# Side-chain swaps in a minibinder against a SnoaL-like protein

The target is a SnoaL-like protein.

Target sequence: MSTARTVTLEELTRALRDAWDADTCAPEDRPAWSPQNPARGQCITTVLVVHDFLGGELVRGEVHVGGQQVDYHWWNRLADGTEIDLTREQFGADELVTGRQMVERPTGPHRVEREYERLSTRVLDRLDAADDPKTR

Starting binder: MLTLRYRLPGVPAAIFVDESGSVVVVIDPDAPNYEHLVEFFRRYYEERGRRHEVIAADELTDPDRYPPEVAAAIREYLREWRRARRRRQ

Folding the sequences together gives this model.
Amino acid sequence: MSTARTVTLEELTRALRDAWDADTCAPEDRPAWSPQNPARGQCITTVLVVHDFLGGELVRGEVHVGGQQVDYHWWNRLADGTEIDLTREQFGADELVTGRQMVERPTGPHRVEREYERLSTRVLDRLDAADDPKTR
Amino acid sequence: MLTLRYRLPGVPAAIFVDESGSVVVVIDPDAPNYEHLVEFFRRYYEERGRRHEVIAADELTDPDRYPPEVAAAIREYLREWRRARRRRQ
Repeated sequence: MSTARTVTLEELTRALRDAWDADTCAPEDRPAWSPQNPARGQCITTVLVVHDFLGGELVRGEVHVGGQQVDYHWWNRLADGTEIDLTREQFGADELVTGRQMVERPTGPHRVEREYERLSTRVLDRLDAADDPKTR
Repeated sequence: MLTLRYRLPGVPAAIFVDESGSVVVVIDPDAPNYEHLVEFFRRYYEERGRRHEVIAADELTDPDRYPPEVAAAIREYLREWRRARRRRQ
């Protein structure tokens, strides 16, 4: 007997958190990545994977330190209007996220493509293994 | 028996697995990363030796060629996909 089910946000979140590593973050953030802050540098690759599974829109804000913009931050807005920011925890108390802009998903090659594909593969491996009765 | 699928409004791809482990990936042809998703899923399952098919939602005209449980799930997805597509246009 087959049962149909959908991947939940909770399942996807767990798979993403378990998959984050130095080689799934943006290349420029790789030197700063550590096991103590596994979300560091993961926002771009993570929003692309969330978008693949849950759809919706990409959202971008600014990261400020001491009143100066030092970076951008990305998260997701689902079709029901819920905003999901799995990597907000990467930021320390001195890193303030401000602003909010809907952004189109790139359709061609981009600078995090390898990292995104690694993250996608690891997430899919975890989701596939969780559903295989032989590996439970 | 377990069939894994993704069924939320606006989902760019849906994955269906039958009892034998064969996979059907149905992809929204309007997805902005459509060609990347096609290539990614084909490569993913090829590298793992899994029997699979990757097909655009608008090209899947005969769901009955699949096992009954998978065909039923695909028909539900296509119904939701067509509804969502009409709202976008």

All structures and binding effects described here are computed rather than measured.

## Phe41Leu/Arg50Ile

Following Phe41Leu/Arg50Ile, predicted binding is reduced. In the parent (the best design so far), helix residue Phe41 rests against target Leu124, and loop residue Arg50 forms a salt bridge with target Asp128. The variant has no reliable docking. Leucine offers less surface and isoleucine no charge, so either swap could be responsible.

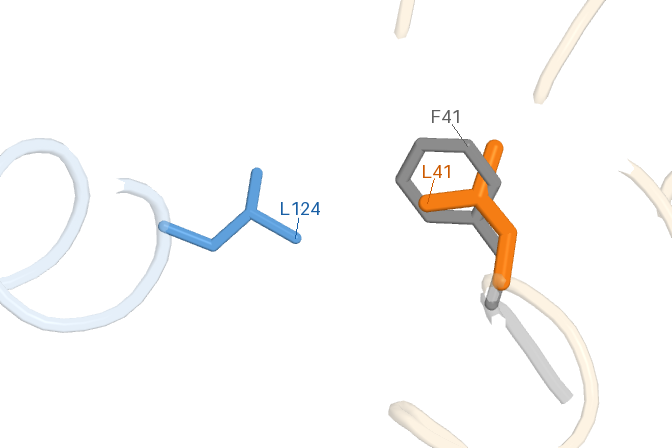
Phe41Leu beside target Leu124, with the old side chain gray, the new one orange and target residues blue. Each close-up shows one of several predicted models, with close polar atoms joined by dashes; the text follows the consensus of the predictions, so the two can differ.

## Leu2Tyr/Ala13Gly/Arg48Phe

Introducing Leu2Tyr/Ala13Gly/Arg48Phe sharply decreases predicted affinity. In the parent, strand residues Leu2 and Ala13 lie against target Asp131 and graze target Asp52, respectively, while helix residue Arg48 pairs with target Asp125. The variant's placement is uncertain. Phenylalanine cannot keep the salt bridge, and glycine may loosen the strand.

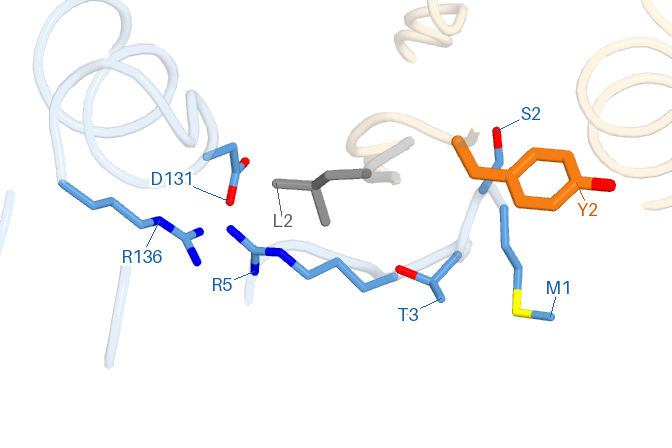
Leu2Tyr near target Arg5 and Asp131, overlaid on the parent's pose.

## Arg7Gln/Phe41Trp

Arg7Gln/Phe41Trp is predicted to bind far more weakly than the parent. Loop residue Arg7 originally meets target Thr6, and Phe41 meets target Leu124. No dependable complex emerges. Tryptophan may be too bulky here, although the glutamine could also contribute.

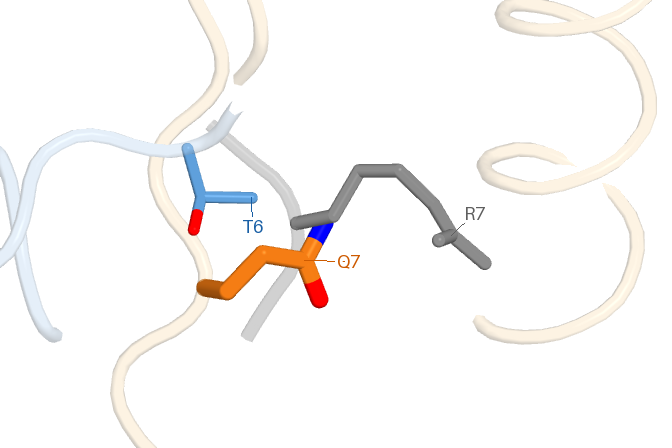
Arg7Gln near target Thr6, overlaid on the parent's pose.

## Arg5Lys/Val11Leu

The Arg5Lys/Val11Leu variant is expected to bind about as strongly as the parent, which is retained. The pose shifts: binder position 5 trades packing against target Ala4 for a glancing contact with Thr6, and position 11 brushes target Asp52 instead of Phe53. Both loop swaps conserve side-chain character, which may explain the tolerance.

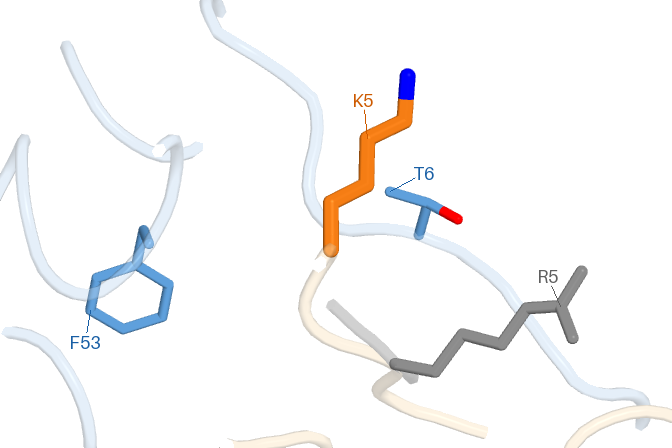
Arg5Lys near target Thr6 and Phe53, with the parent overlaid on the new pose.

## Asn33Leu/Tyr44Leu

Following Asn33Leu/Tyr44Leu, modelled binding falls steeply. The parent's loop residue Asn33 hydrogen-bonds to target Asp52 and touches Arg105. Its helix residue Tyr44 covers target Thr121 and Leu124 and hydrogen-bonds to Asp125. Leucine side chains cannot make these hydrogen bonds, which may be why docking becomes unreliable.

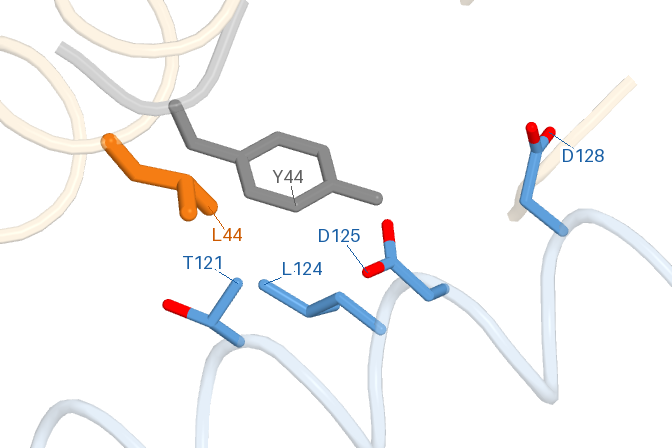
Tyr44Leu among target Thr121, Leu124, Asp125 and Asp128.

## Asn33Tyr/Tyr44Ile

Introducing Asn33Tyr/Tyr44Ile greatly lowers predicted affinity, and the binding mode is again unresolved. Tyrosine is much larger than the asparagine beside target Asp52, while isoleucine lacks the ring and hydroxyl that engage target Leu124 and Asp125. Loss of Tyr44 is a plausible common cause in this variant and the previous one.

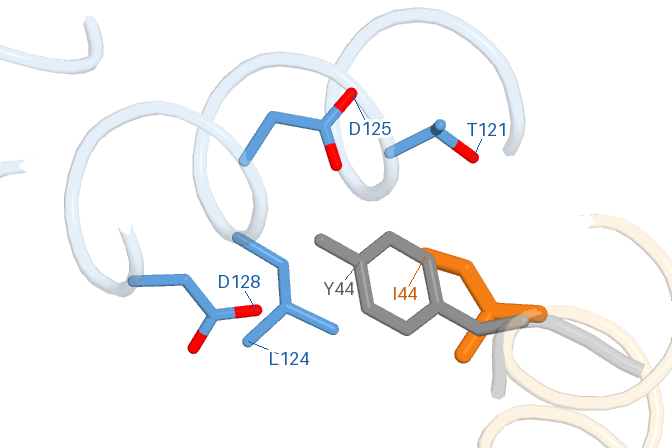
Tyr44Ile among target Thr121, Leu124, Asp125 and Asp128.

## Glu19Asp/Arg48Met

Against the parent, Glu19Asp/Arg48Met is far weaker in the prediction and has no well-defined pose. Loop residue Glu19 only skims target Met1 and Ser2, so the likelier cause is removal of the Arg48 charge opposite target Asp125.

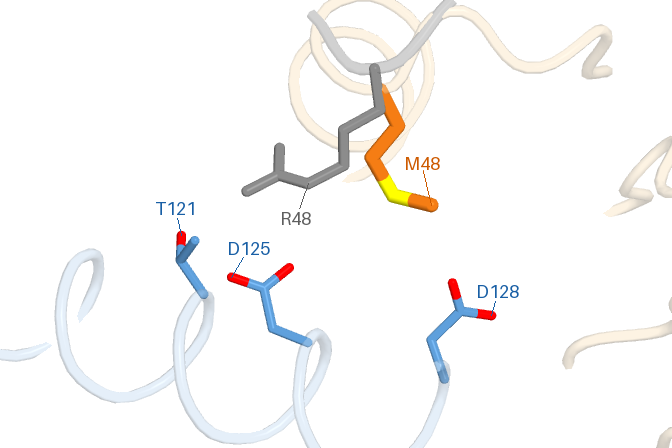
Arg48Met near target Asp125 and Asp128, overlaid on the parent's pose.

## Arg5Tyr/Leu8Ala/Asn33Asp

The Arg5Tyr/Leu8Ala/Asn33Asp variant is predicted to bind more strongly and becomes the parent. Asp33 forms a salt bridge with target Arg105, replacing the asparagine's hydrogen bond to target Asp52. Tyr5 leaves target Ala4 and lightly touches Val7 and Phe53. Ala8 gives up a marginal contact with target Leu54, and binder His36 loses target Tyr116. The new charge pair may drive the gain, but no variant isolates it.

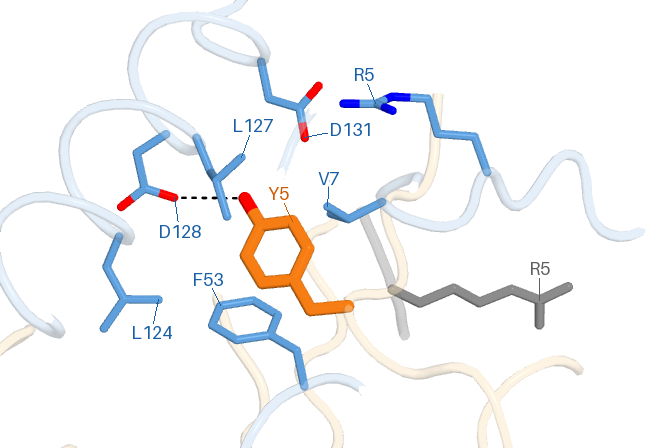
Arg5Tyr near target Val7, Phe53 and Leu127.

## Pro12Lys/Arg48Asn

Following Pro12Lys/Arg48Asn, predicted binding is greatly reduced, with no trustworthy docking. Pro12 sits against target Asp52 in the parent and probably stiffens its loop. Lysine would relax that constraint, and the short, neutral Asn48 cannot form a salt bridge with target Asp125.

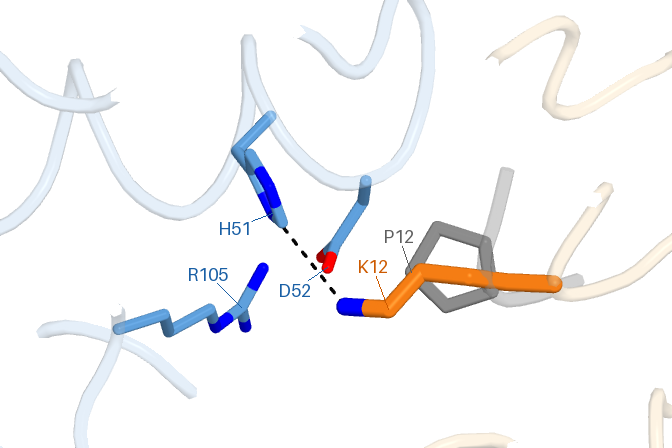
Pro12Lys near target His51, Asp52 and Arg105.

## Arg7Leu/Ile15Tyr

Introducing Arg7Leu/Ile15Tyr markedly decreases computed affinity. The parent's Arg7 contacts target Thr6, and strand residue Ile15 just reaches target Leu124. The variant cannot be placed reliably, and these modest contacts do not explain so large a loss.

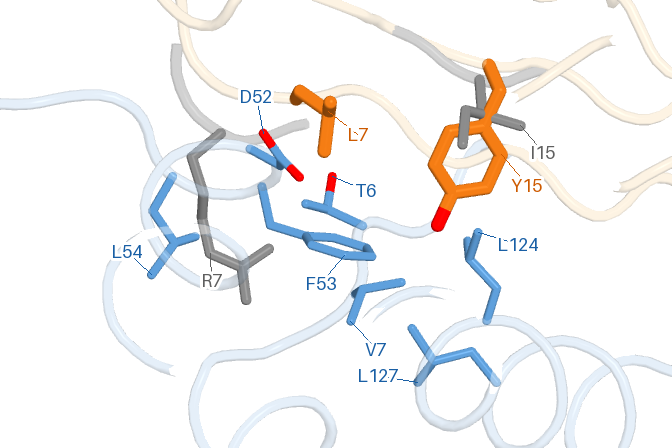
Arg7Leu/Ile15Tyr near target Thr6, Phe53 and Leu124, overlaid on the parent's pose.

## Arg7Gln/Val11Asn/Tyr44Met

Relative to the parent, Arg7Gln/Val11Asn/Tyr44Met is predicted to be much weaker, and its position is uncertain. Besides altering the residue next to target Thr6, it makes the valine against target Leu54 polar and removes the tyrosine that hydrogen-bonds to target Asp125 and Asp128. Any of these could matter.

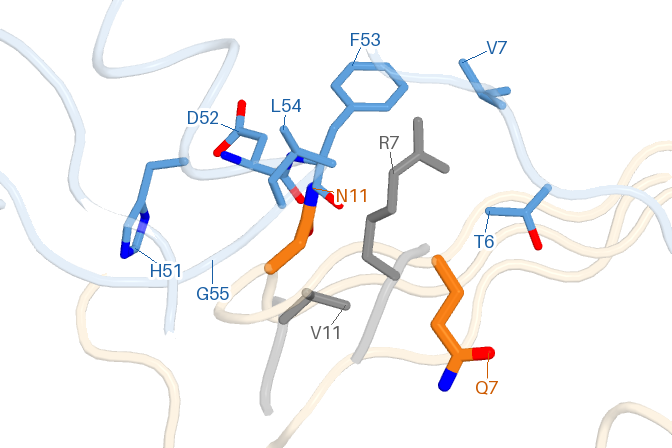
Arg7Gln/Val11Asn near target Thr6 and Leu54, overlaid on the parent's pose.

## Thr3Arg/Ala13Val

The Thr3Arg/Ala13Val variant is expected to bind far more strongly and is carried forward. In the first strand, Thr3 only grazes target Arg5, whereas Arg3 forms a salt bridge with target Asp128 and hydrogen-bonds to the Leu127 backbone. Val13 turns a faint contact with target Asp52 into a backbone hydrogen bond and packing against Asp52 and Phe53.

Binder Val11 and Ile15 also settle against target Phe53, and binder Tyr5 against target Leu127. Valine's preference for strands may help organize this patch, although the two swaps are not separated.

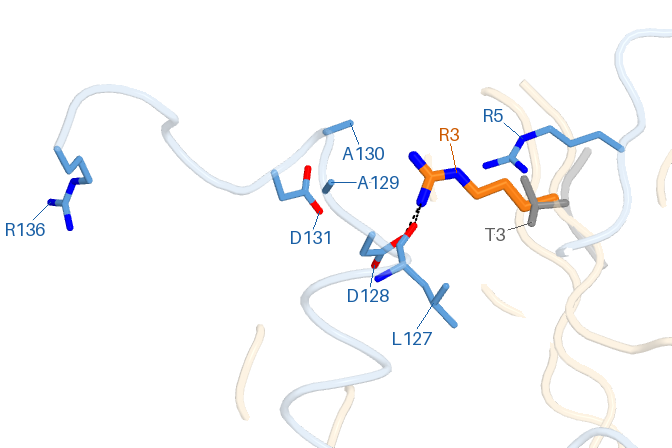
Thr3Arg near target Arg5, Leu127 and Asp128.

## Tyr5Val/Val11Leu/Val13Ala

Following Tyr5Val/Val11Leu/Val13Ala, modelled binding drops sharply. Val5 keeps target Val7 but loses Leu127 and the hydrogen bond to Asp128. Leu11 retains target Phe53 and Leu54 and adds Gly55, while Ala13 makes no lasting contact. Binder Leu2 and Leu4 lose backbone bonds to target Arg5 and Val7, and binder Arg7 leaves target Leu54. The smaller side chains at 5 and 13 are the likelier causes.

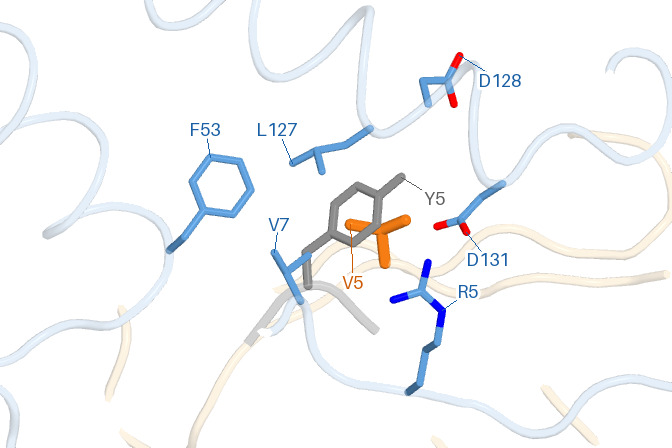
Tyr5Val near target Val7, Leu127 and Asp128.

## Arg3His/Ile55Val

Introducing Arg3His/Ile55Val increases predicted affinity, and this variant becomes the parent. His3 gives up the arginine's bonds to target Leu127 and Asp128, instead lying against target Ala4 and making backbone hydrogen bonds with Arg5 and Val7. Binder Met1 takes up backbone bonding to target Arg5 as Leu2 and Leu4 release it, and Leu2 moves from target Ala4 to Arg5 and Val7.

Strand position 55 has no persistent target contact with either residue. The realigned strand pairing therefore seems the likelier source of the gain.

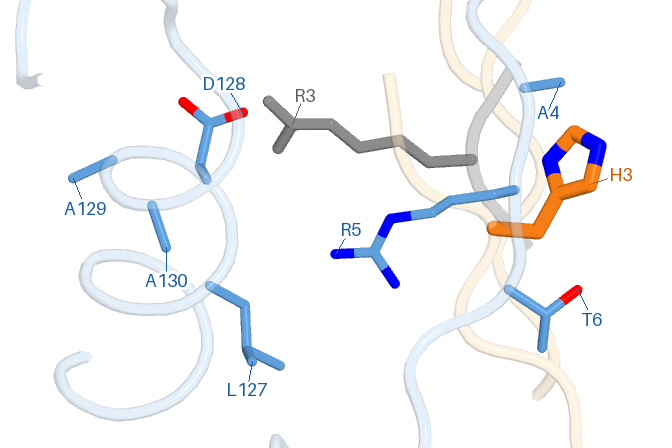
Arg3His near target Ala4, Arg5 and Asp128.

## Leu4Pro/Tyr6Ala/Arg48Leu

Compared with the parent, Leu4Pro/Tyr6Ala/Arg48Leu is far weaker in the model. It adopts a different pose: position 4 moves from target Val7 and Phe53 to Pro106, position 6 leaves target Leu54 and Leu78 to skim Tyr72 and Trp74, and position 48 exchanges target Asp125 for Arg114. Proline probably disrupts the strand, while the other swaps remove aromatic packing and a salt bridge.

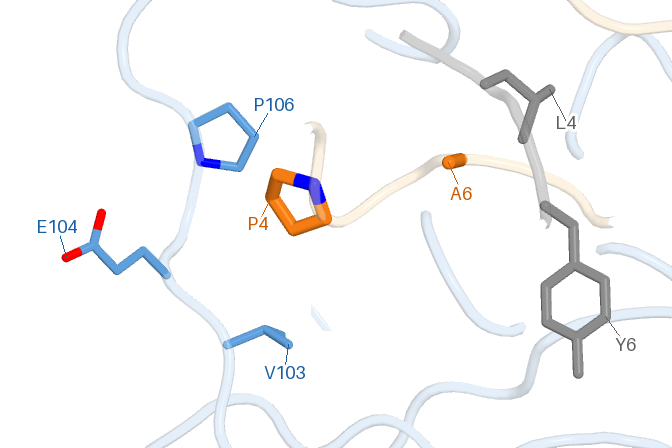
Leu4Pro/Tyr6Ala near target Val103, Glu104 and Pro106, with the parent overlaid on the new pose.

## Leu4Phe/Val11Ala/Phe40Ile

The Leu4Phe/Val11Ala/Phe40Ile variant is predicted to bind much more weakly. In a shifted pose, Phe4 leaves target Val7 and Phe53 for Ala4 and the Arg5 backbone, and binder Met1 and Leu2 lose their hold on target Arg5. Ala11 still meets target Phe53 and Leu54. Helix residue Ile40 keeps target Glu117 and gains Tyr116 but loses Ser120 and Leu124. New contacts from binder Ala8 to target Leu54 and binder Tyr44 to target Asp128 apparently do not compensate.

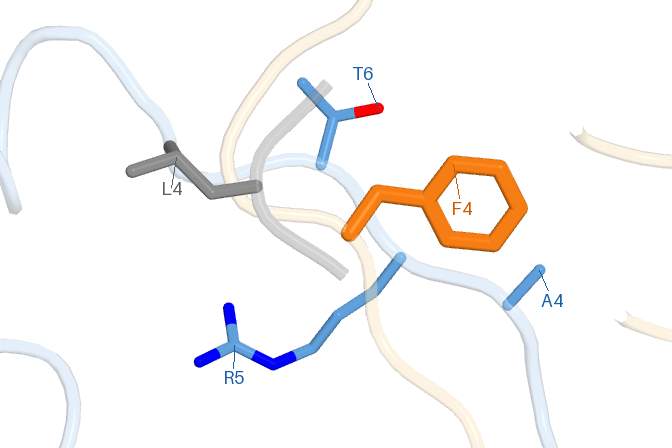
Leu4Phe near target Ala4, Arg5 and Thr6, with the parent overlaid on the new pose.

## Leu2His/His3Asn/Val11Tyr

Following Leu2His/His3Asn/Val11Tyr, predicted binding is much reduced and no credible pose remains. The parent's Leu2 and His3 lie along target Arg5 and Val7, and its Val11 against target Phe53 and Leu54. The more polar strand may pair poorly, and tyrosine may crowd the hydrophobic patch.

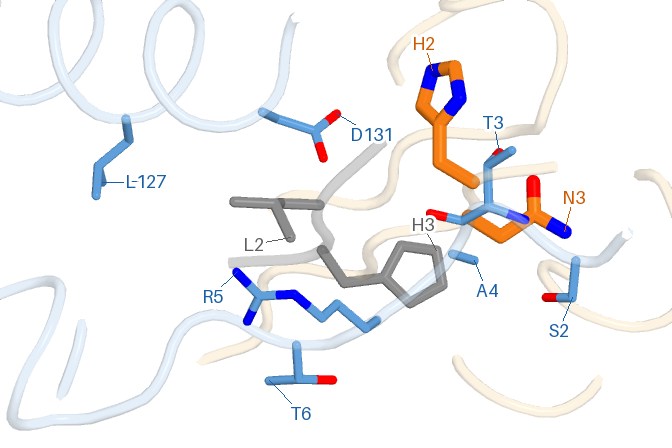
Leu2His/His3Asn near target Ala4, Arg5 and Asp131, overlaid on the parent's pose.

## What the target wants from a binder

The best design carries Thr3His/Arg5Tyr/Leu8Ala/Ala13Val/Asn33Asp/Ile55Val relative to the start. It is predicted to bind far more strongly, through a confidently modelled interface.

Final binder: MLHLYYRAPGVPVAIFVDESGSVVVVIDPDAPDYEHLVEFFRRYYEERGRRHEVVAADELTDPDRYPPEVAAAIREYLREWRRARRRRQ

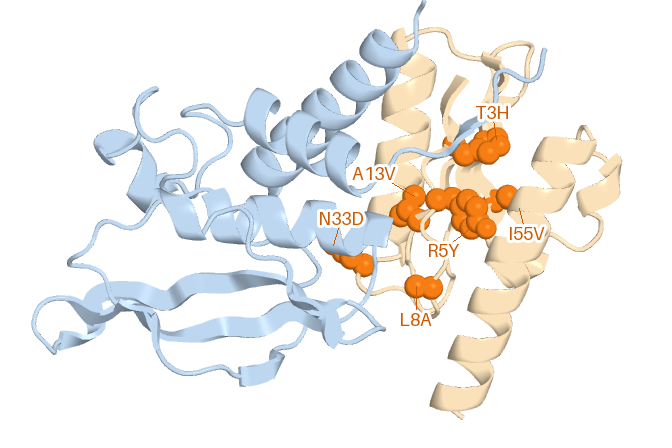
The final complex, with the target pale blue, the binder pale orange and side chains that differ from the start as orange spheres.

The predictions favor backbone pairing of binder Met1 and His3 with the target's N-terminal strand, flanked by leucines at 2 and 4. Around target Phe53 and Leu54, they favor hydrophobic side chains: Tyr6, Val11, Ile15 and Val13, whose backbone also bonds to target Asp52. Nearby, binder Asp33 ends up against target Thr107 and the Gly108 backbone rather than Arg105.

Along the target's C-terminal helix, the favored binder places Phe40, Phe41 and Tyr44 over Leu124, with Tyr44 also hydrogen-bonding to Asp125. Binder Arg43, Arg48 and Arg50 meet target Glu117, Asp125 and Asp128, respectively.

Because the swaps come in groups, individual requirements remain inferences. The predictions argue against neutralizing Arg48, replacing the helix aromatics with aliphatic residues, putting proline in the first strand, shrinking positions 5 and 13, or placing a polar residue at 11.